# Reading a nanobody interface with a DUF3224 protein

The starting design was a 116-residue nanobody (VHH) seated against the strands of its target, a DUF3224 domain-containing protein from Pseudoalteromonas. All structures and binding outcomes here were computed, and none came from measurement.

Target sequence: MAITGTFQISNWQESVTTSMENNCKISNAVVDQSYSGDIIGTSQIHYQLYYNSEGNARFTGYEVLTLTEDQSKKIILQHAGKFEGGSASAQLDVIDCNFDDNLIGKTGNFISKEGGKADYRIG

Starting nanobody: EVQLVESGGGLVQAGGSLRLFCAASGFTYNNAPMAWLRQAPGKRREWVALIDSDGNTYYADSVKDRFTISRDNAKNTVSLQMNSLKPEDTAIYFCARSEYYGKILWGQGTQVTVSS

Backbone model:
Amino acid sequence: MAITGTFQISNWQESVTTSMENNCKISNAVVDQSYSGDIIGTSQIHYQLYYNSEGNARFTGYEVLTLTEDQSKKIILQHAGKFEGGSASAQLDVIDCNFDDNLIGKTGNFISKEGGKADYRIG
Amino acid sequence: EVQLVESGGGLVQAGGSLRLFCAASGFTYNNAPMAWLRQAPGKRREWVALIDSDGNTYYADSVKDRFTISRDNAKNTVSLQMNSLKPEDTAIYFCARSEYYGKILWGQGTQVTVSS
């Protein structure tokens, strides 16, 4: 059964690490999110992003997702994604989990919506 | 919905100074990267200055040491202090905010005209 729901970005703090010609740049971002649906929790992501001259992005990162039901329960997700055409999407991989070994190795994705929201699917 | 409103533009003599302001509202978090860009008649919009979430600043070579970008979180504003203005600085100046994933939101622009 797939794990589905939505998340909401609640904070996005981003610093440029490399500035290049034509407004191309590499940034690091620290991102806070809240999850609803099959997962109820909060998370923090550390992204590295590359922006091309048109403002489109490619990004990778790691997310620590903490369950509301039990703050000791954590899922570690790896992200690989892009921002094009006004929308973000990413592949998600569960690379570690301290409470359910069956989650480790599951893959999924998210697709962004307006207002900093996204629909996620894992499994 | 995030909205950006520029102000402070006008006519100024070469060698003079001007300060632009950008008021931001409707956002859910502070300290998003913000930038100023400009577009002269018949030219592409060009980058001028950037301030990131940590407060680091970056400038185009053509304005370096003459322009200063700064942020005031208490007033939700970003400003551009422009000194030693030249006729080639004449342009519409736009404020921009980089939202999550680098989505760019633009203001309406404010005209700066530098007379010789």

Numbering runs sequentially along each chain, without an antibody scheme. In the binder's CDR1 loop, Tyr29 lay against target Asn11 and Trp12, Asn30 made a backbone hydrogen bond to target Gln13, and Pro33 met target Glu14. In CDR2, Asp52, Ser53, Asp54 and Tyr58 formed hydrogen bonds along target Glu14 to Val16. In CDR3, Tyr100 touched target Ile9, Trp12, Gly115 and Gly116, and Lys103 rested on target Phe83. Binder Tyr101 occupied a hydrophobic patch formed by target Ile9, Trp12, Tyr47, Phe59, Phe83, Ala88 and Phe110.

Each trial applied its swaps to the running best, initially this design.

## Trial 1

Swapping binder Tyr29 to Asn was predicted to diminish binding greatly. The ring had covered target Asn11 and Trp12, whereas the variant could not be placed reliably. A small amide probably lacked the surface to replace that packing. Tyr29 stayed.

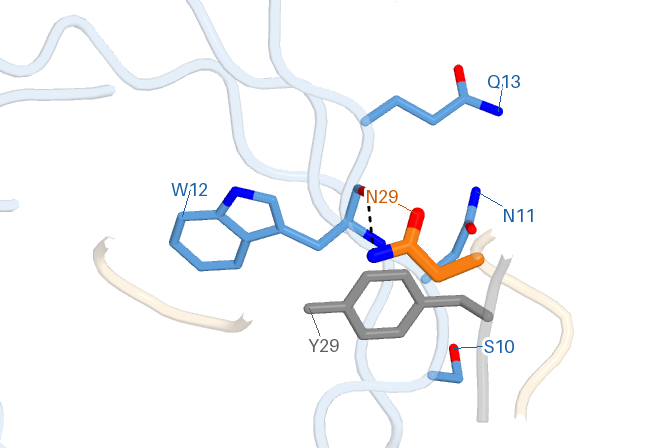
Tyr29 to Asn, with the old side chain gray, the new one orange and target Ser10 to Gln13 blue. Here and below, any dashes link polar atoms that lie close in one sampled model; the text goes by what most predictions agree on, which may be fewer bonds.

## Trial 2

Binder Thr28 to Ser and Tyr101 to Gly were together far inferior by the score and were dropped. Thr28 had only grazed target Ser10, while Tyr101 had filled the hydrophobic patch. No dependable pose remained. Removing the whole aromatic side chain was the likelier cause, though the swaps were not separated.

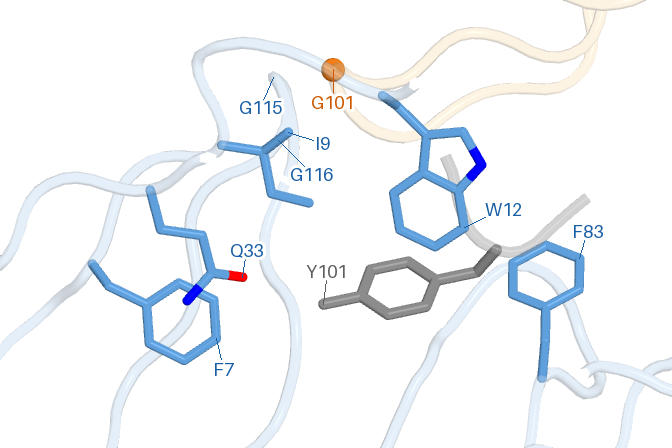
Tyr101 to Gly, overlaid on the earlier pose, near target Ile9, Trp12 and Phe83.

## Trial 3

Pairing binder Thr28 to Lys with Asp54 to Ser was expected to enhance affinity. The longer lysine brushed target Gln8, Ile9 and Gly115 as well as Ser10. Serine kept the hydrogen bond to target Ser15 without aspartate's charge or packing, and binder Asn31 gained a hydrogen bond to target Gln13. This trial could not divide the credit, and both swaps entered the running best.

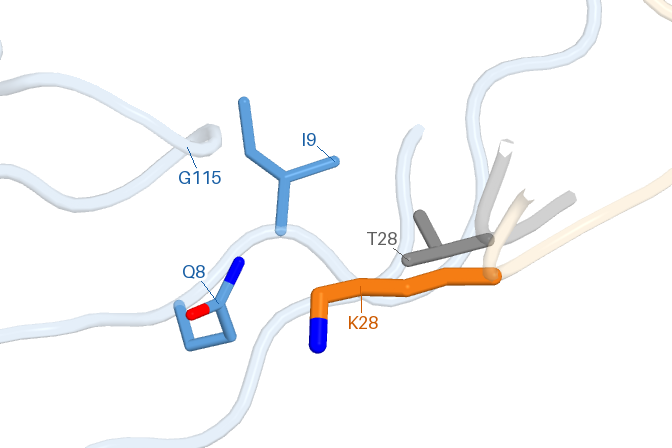
Thr28 to Lys beside target Gln8, Ile9 and Gly115.

## Trial 4

With binder Ser54 to Asn and Tyr100 to Asn, predicted binding was sharply reduced. Asn54 kept the hydrogen bond to target Ser15 and added packing there. Asn100 still touched target Ile9 and Trp12 but lost the target's Gly115 and Gly116 loop, including a hydrogen bond to the Gly116 backbone. Its shorter reach may explain the result. Neither swap was kept.

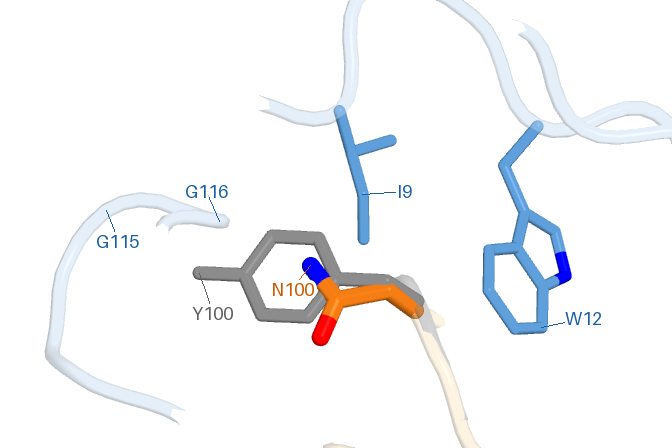
Tyr100 to Asn with target Ile9, Trp12, Gly115 and Gly116.

## Trial 5

Binder Tyr100 to Trp was predicted to boost binding and was carried forward. The indole touched the same target residues, Ile9, Trp12, Gly115 and Gly116, but gave up the hydrogen bond to the Gly116 backbone. Binder Tyr58 also gained contact with target Ser19. A broader ring plausibly suited the exposed backbone of the glycines well enough to outweigh the lost bond.

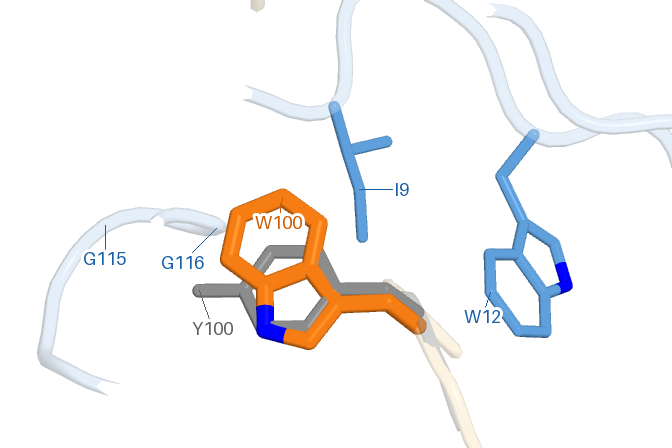
Tyr100 to Trp with target Ile9, Trp12, Gly115 and Gly116.

## Trial 6

Changing binder Ser54 to Tyr and Tyr101 to Met was predicted to destabilize the complex severely. The old residues had bonded to target Ser15 and filled the hydrophobic patch, respectively, and the variant had no trustworthy placement. Flexible methionine may have been a poor substitute for a flat ring, although bulk at position 54 could also have mattered. Both were discarded.

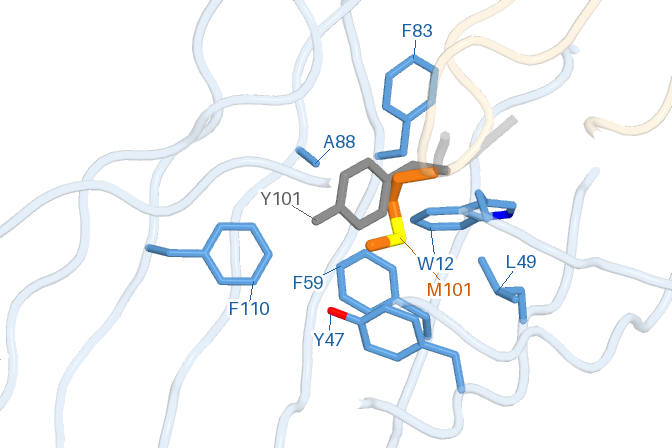
Tyr101 to Met among target Trp12, Tyr47, Phe59 and Phe83.

## Trial 7

Binder Tyr29 to Met was far inferior by the score, so tyrosine remained. Its ring had lain along target Ser10, Asn11 and Trp12, while methionine left the pose uncertain. Taken with the asparagine result, this suggested that the strand favored a broad aromatic face and that hydrophobicity alone was insufficient.

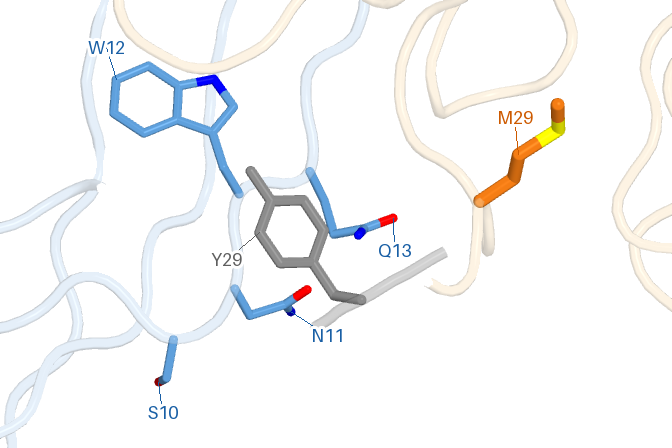
Tyr29 to Met, overlaid on the earlier pose, along target Ser10 to Gln13.

## Trial 8

Together, binder Pro33 to Asn and Lys103 to Thr were expected to reduce affinity greatly. Pro33 had touched target Glu14, and Lys103 had lain on target Phe83 while forming a salt bridge with target Glu114. The variant found no reliable pose. Losing lysine's reach and charge, proline's rigidity, or both could have been responsible. The pair was set aside.

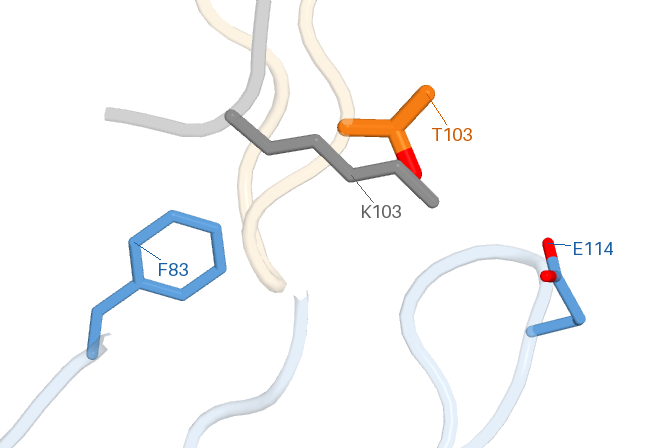
Lys103 to Thr, overlaid on the earlier pose, near target Phe83 and Glu114.

## Trial 9

After binder Ser54 to Leu and Tyr101 to Phe, predicted binding was much reduced. Leucine touched target Ser15 but could not replace serine's hydrogen bond. Phenylalanine stayed in the patch, gaining target Leu49 while losing Ile9 and Phe110. Elsewhere, binder Asn30 lost its bond to target Gln13, and binder Tyr58 left target Ser19. These scattered losses could not be assigned to either swap, and neither was retained.

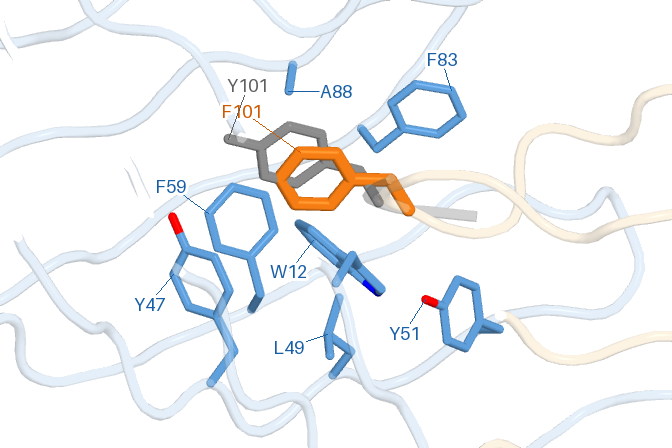
Tyr101 to Phe among target Trp12, Tyr47, Leu49 and Phe59.

## Trial 10

Binder Trp100 to Phe combined with Tyr101 to Phe was predicted to diminish binding strongly. The original rings had spanned the target's glycine loop and hydrophobic patch, but the smaller pair gave no convincing pose. Aromatic character alone was apparently not enough across these positions. The running best stood.

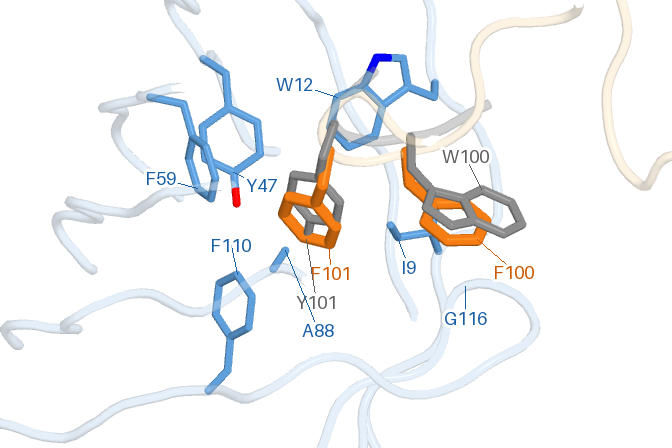
Trp100 to Phe and Tyr101 to Phe near target Ile9, Trp12, Tyr47 and Gly116.

## Trial 11

Returning binder Ser54 to Asp was inferior by the score, so serine stayed. Both residues hydrogen-bonded to target Ser15, and aspartate added packing, so the contacts did not explain the loss. One possibility was the cost of partly shielding a charge from water. This isolated reversal suggested that serine had contributed in trial 3.

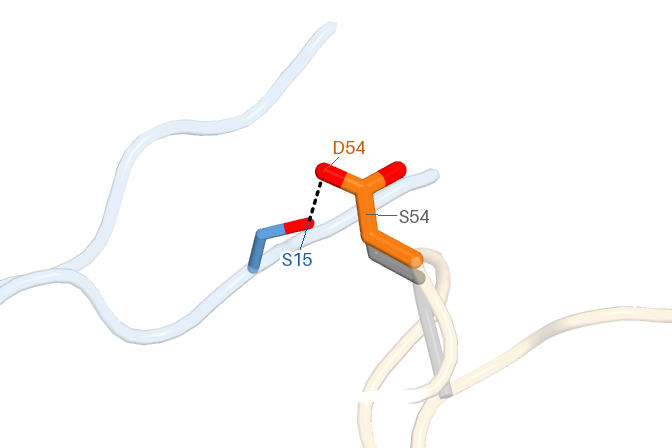
Ser54 to Asp beside target Ser15.

## Trial 12

Swapping binder Tyr29 to Trp and Pro33 to Ile was predicted to stabilize the complex, and both joined the running best. Trp29 kept contact with target Ser10, Asn11 and Trp12, extended to Ile9, and hydrogen-bonded to the Trp12 backbone. Ile33 rested on target Glu14 as proline had. An indole offers both a wide face and a hydrogen-bond donor, a plausible fit for this strand, but its contribution was not isolated.

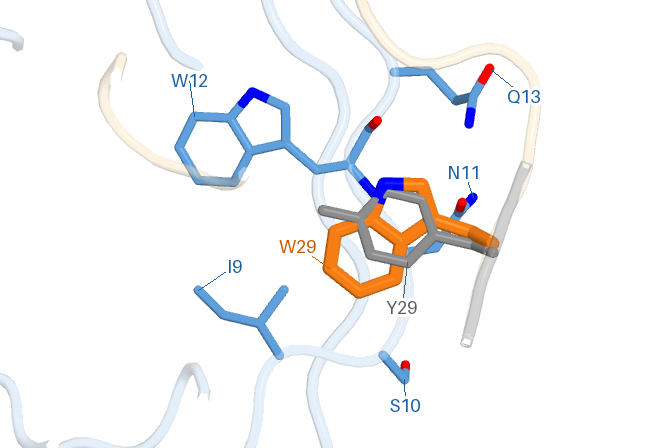
Tyr29 to Trp along target Ile9 to Gln13.

## Trial 13

Binder Ser54 to Asn with Tyr101 to Ile was expected to reduce affinity sharply and was not adopted. In the running best, Ser54 bonded to target Ser15, and Tyr101 now supplemented its packing with a hydrogen bond to target Tyr47. The variant could not be positioned with confidence. Short, branched isoleucine probably fitted the patch poorly, though Asn54 may have contributed.

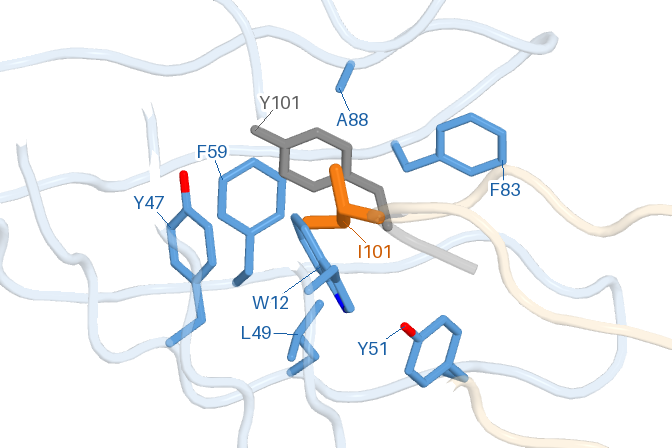
Tyr101 to Ile among target Trp12, Tyr47, Phe59 and Phe83.

## Trial 14

With binder Tyr101 to Arg alone, predicted binding was greatly reduced. Tyrosine's packing and its bond to target Tyr47 gave way to an unresolved pose. Arginine had ample length, but its charge was presumably costly among the target's hydrophobic side chains. Tyr101 was retained.

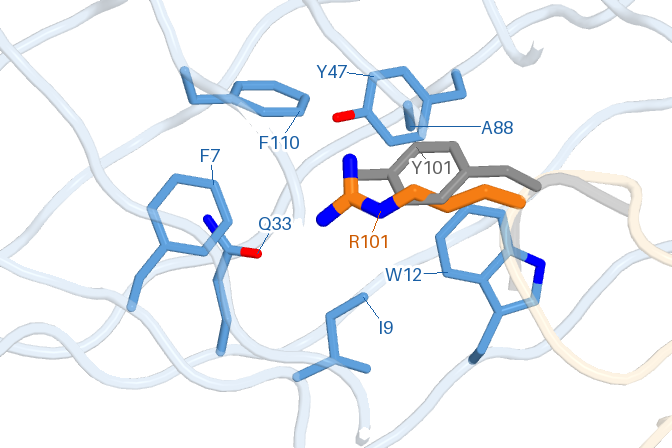
Tyr101 to Arg near target Ile9, Trp12, Gln33 and Tyr47.

## Trial 15

The variant carrying binder Trp29 to Tyr and Trp100 to Phe was inferior by the score. Tyr29 held on to target Asn11 and Trp12 but lost Ile9, Ser10 and the backbone hydrogen bond. Phe100 touched the same target residues as tryptophan. The visible losses thus lay at position 29, although a smaller ring at 100 could also have mattered. Both tryptophans stayed.

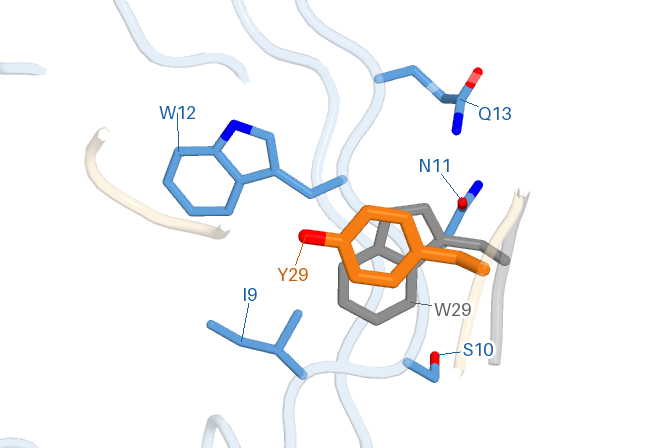
Trp29 to Tyr along target Ile9 to Gln13.

## Trial 16

On its own, binder Tyr101 to Phe was predicted to destabilize the complex severely and was rejected. The swap removed only the hydroxyl, which had been available to bond with target Tyr47, yet no reliable pose remained. Tyrosine's extra reach or polarity therefore seemed important, though the contacts did not fully explain so large an effect.

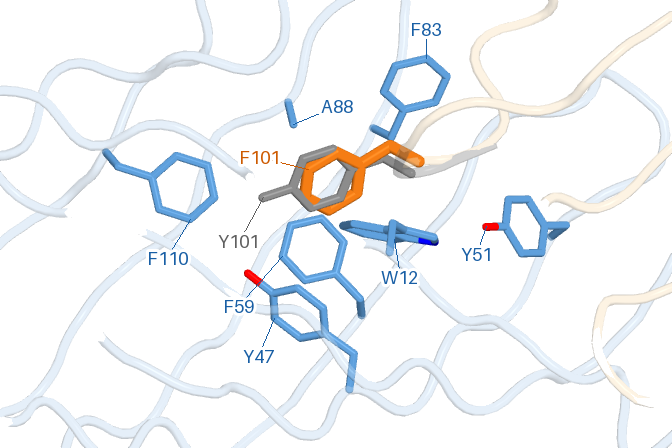
Tyr101 to Phe among target Trp12, Tyr47, Phe83 and Phe110.

## Trial 17

Binder Tyr101 to Trp left predicted binding essentially unchanged, and the running best kept tyrosine. The indole covered most of the same patch, losing target Tyr47 and gaining target Ser112, while binder Asn31 lost its bond to target Gln13. The hydrogen bond to target Tyr47 was apparently dispensable. A large aromatic side chain bearing a polar group best fitted the results at this position.

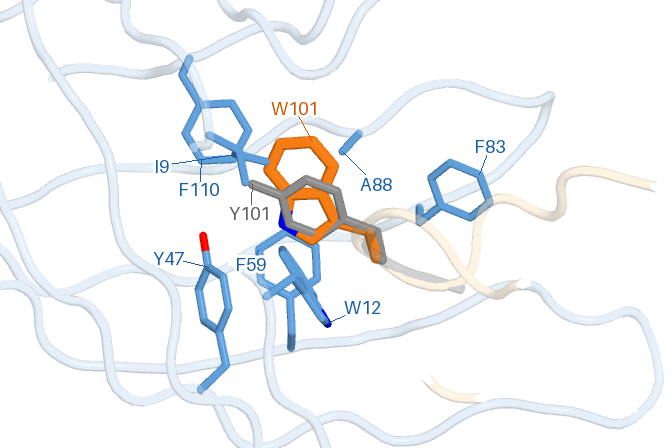
Tyr101 to Trp among target Ile9, Trp12, Phe59 and Phe110.

## Trial 18

Binder Gly102 to Tyr plus Lys103 to Val was predicted to diminish binding greatly. Gly102 had only skimmed target Tyr51 and Phe83, while Lys103 had engaged target Phe83 and Glu114. The variant lacked a credible pose. Crowding at position 102, altered loop shape or loss of the salt bridge might each have contributed. Neither swap advanced.

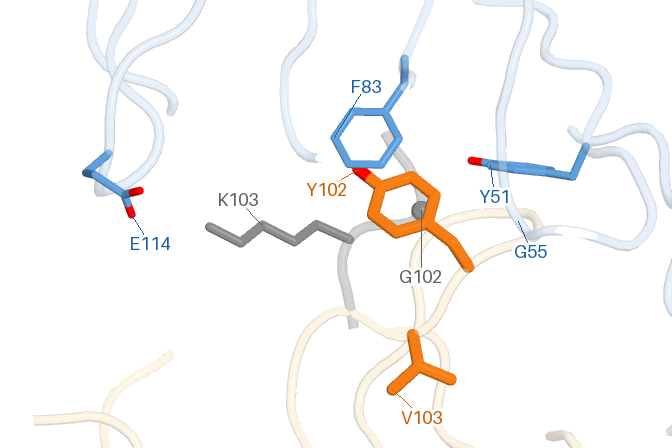
Gly102 to Tyr and Lys103 to Val, overlaid on the earlier pose, near target Tyr51, Phe83 and Glu114.

## Trial 19

Changing binder Ile33 to Val and Ser53 to Lys was far inferior by the score, and both were dropped. The pose shifted. Val33 lost steady contact with target Glu14, and Lys53 merely grazed target Gln13 and Glu14, where serine had packed and bonded to the Glu14 backbone. Binder Trp29 lost target Ile9, Ser10 and Asn11, although binder Tyr101 gained target Leu49. The pair seemed to disrupt the close fit along the strand.

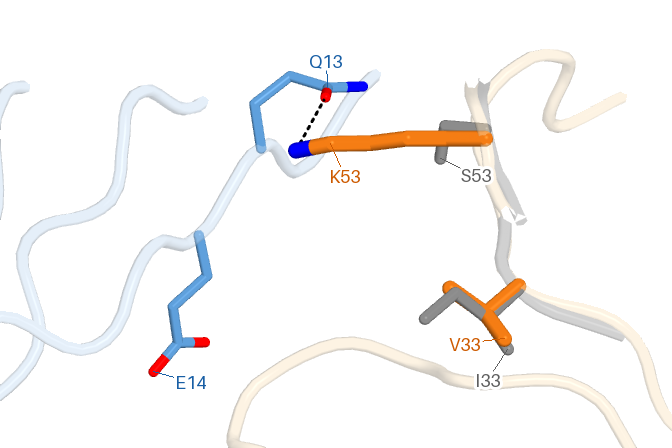
Ile33 to Val and Ser53 to Lys, with the binders superimposed, beside target Gln13 and Glu14.

## The final design and what the target favored

The overall best design came from trial 12 and was far superior to the start by the score. It carried Thr28 to Lys, Tyr29 to Trp, Pro33 to Ile, Asp54 to Ser and Tyr100 to Trp, and its interface was predicted with confidence.

Final nanobody: EVQLVESGGGLVQAGGSLRLFCAASGFKWNNAIMAWLRQAPGKRREWVALIDSSGNTYYADSVKDRFTISRDNAKNTVSLQMNSLKPEDTAIYFCARSEWYGKILWGQGTQVTVSS

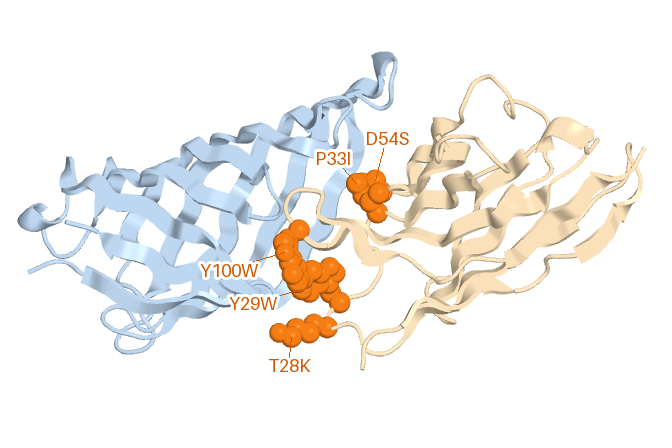
The final complex, with the target pale blue, the binder pale orange and side chains that differ from the start as orange spheres.

The predictions favored an interface carried by large aromatic residues on the binder. Position 101 needed tyrosine or tryptophan in the target's hydrophobic patch. Tryptophan did best at 100, against target Ile9, Trp12 and the glycine loop, and the best design also placed it at 29, along target Ile9 to Trp12.

Around these anchors, the predictions favored small polar side chains in CDR2, with binder Ser53 bonding to the target Glu14 backbone and binder Ser54 to target Ser15. Binder Lys103 offered packing on target Phe83 and a charge complementary to target Glu114. Support for binder Lys28, Ile33, Ser53 and Lys103 came only from paired swaps and was less certain.

The predictions argued against nonaromatic residues at binder positions 29 and 101, phenylalanine at 101 and aspartate at 54. More tentatively, they disfavored shrinking position 100, adding bulk at 53, 54 or 102, and replacing the lysine at 103 with a short, uncharged side chain.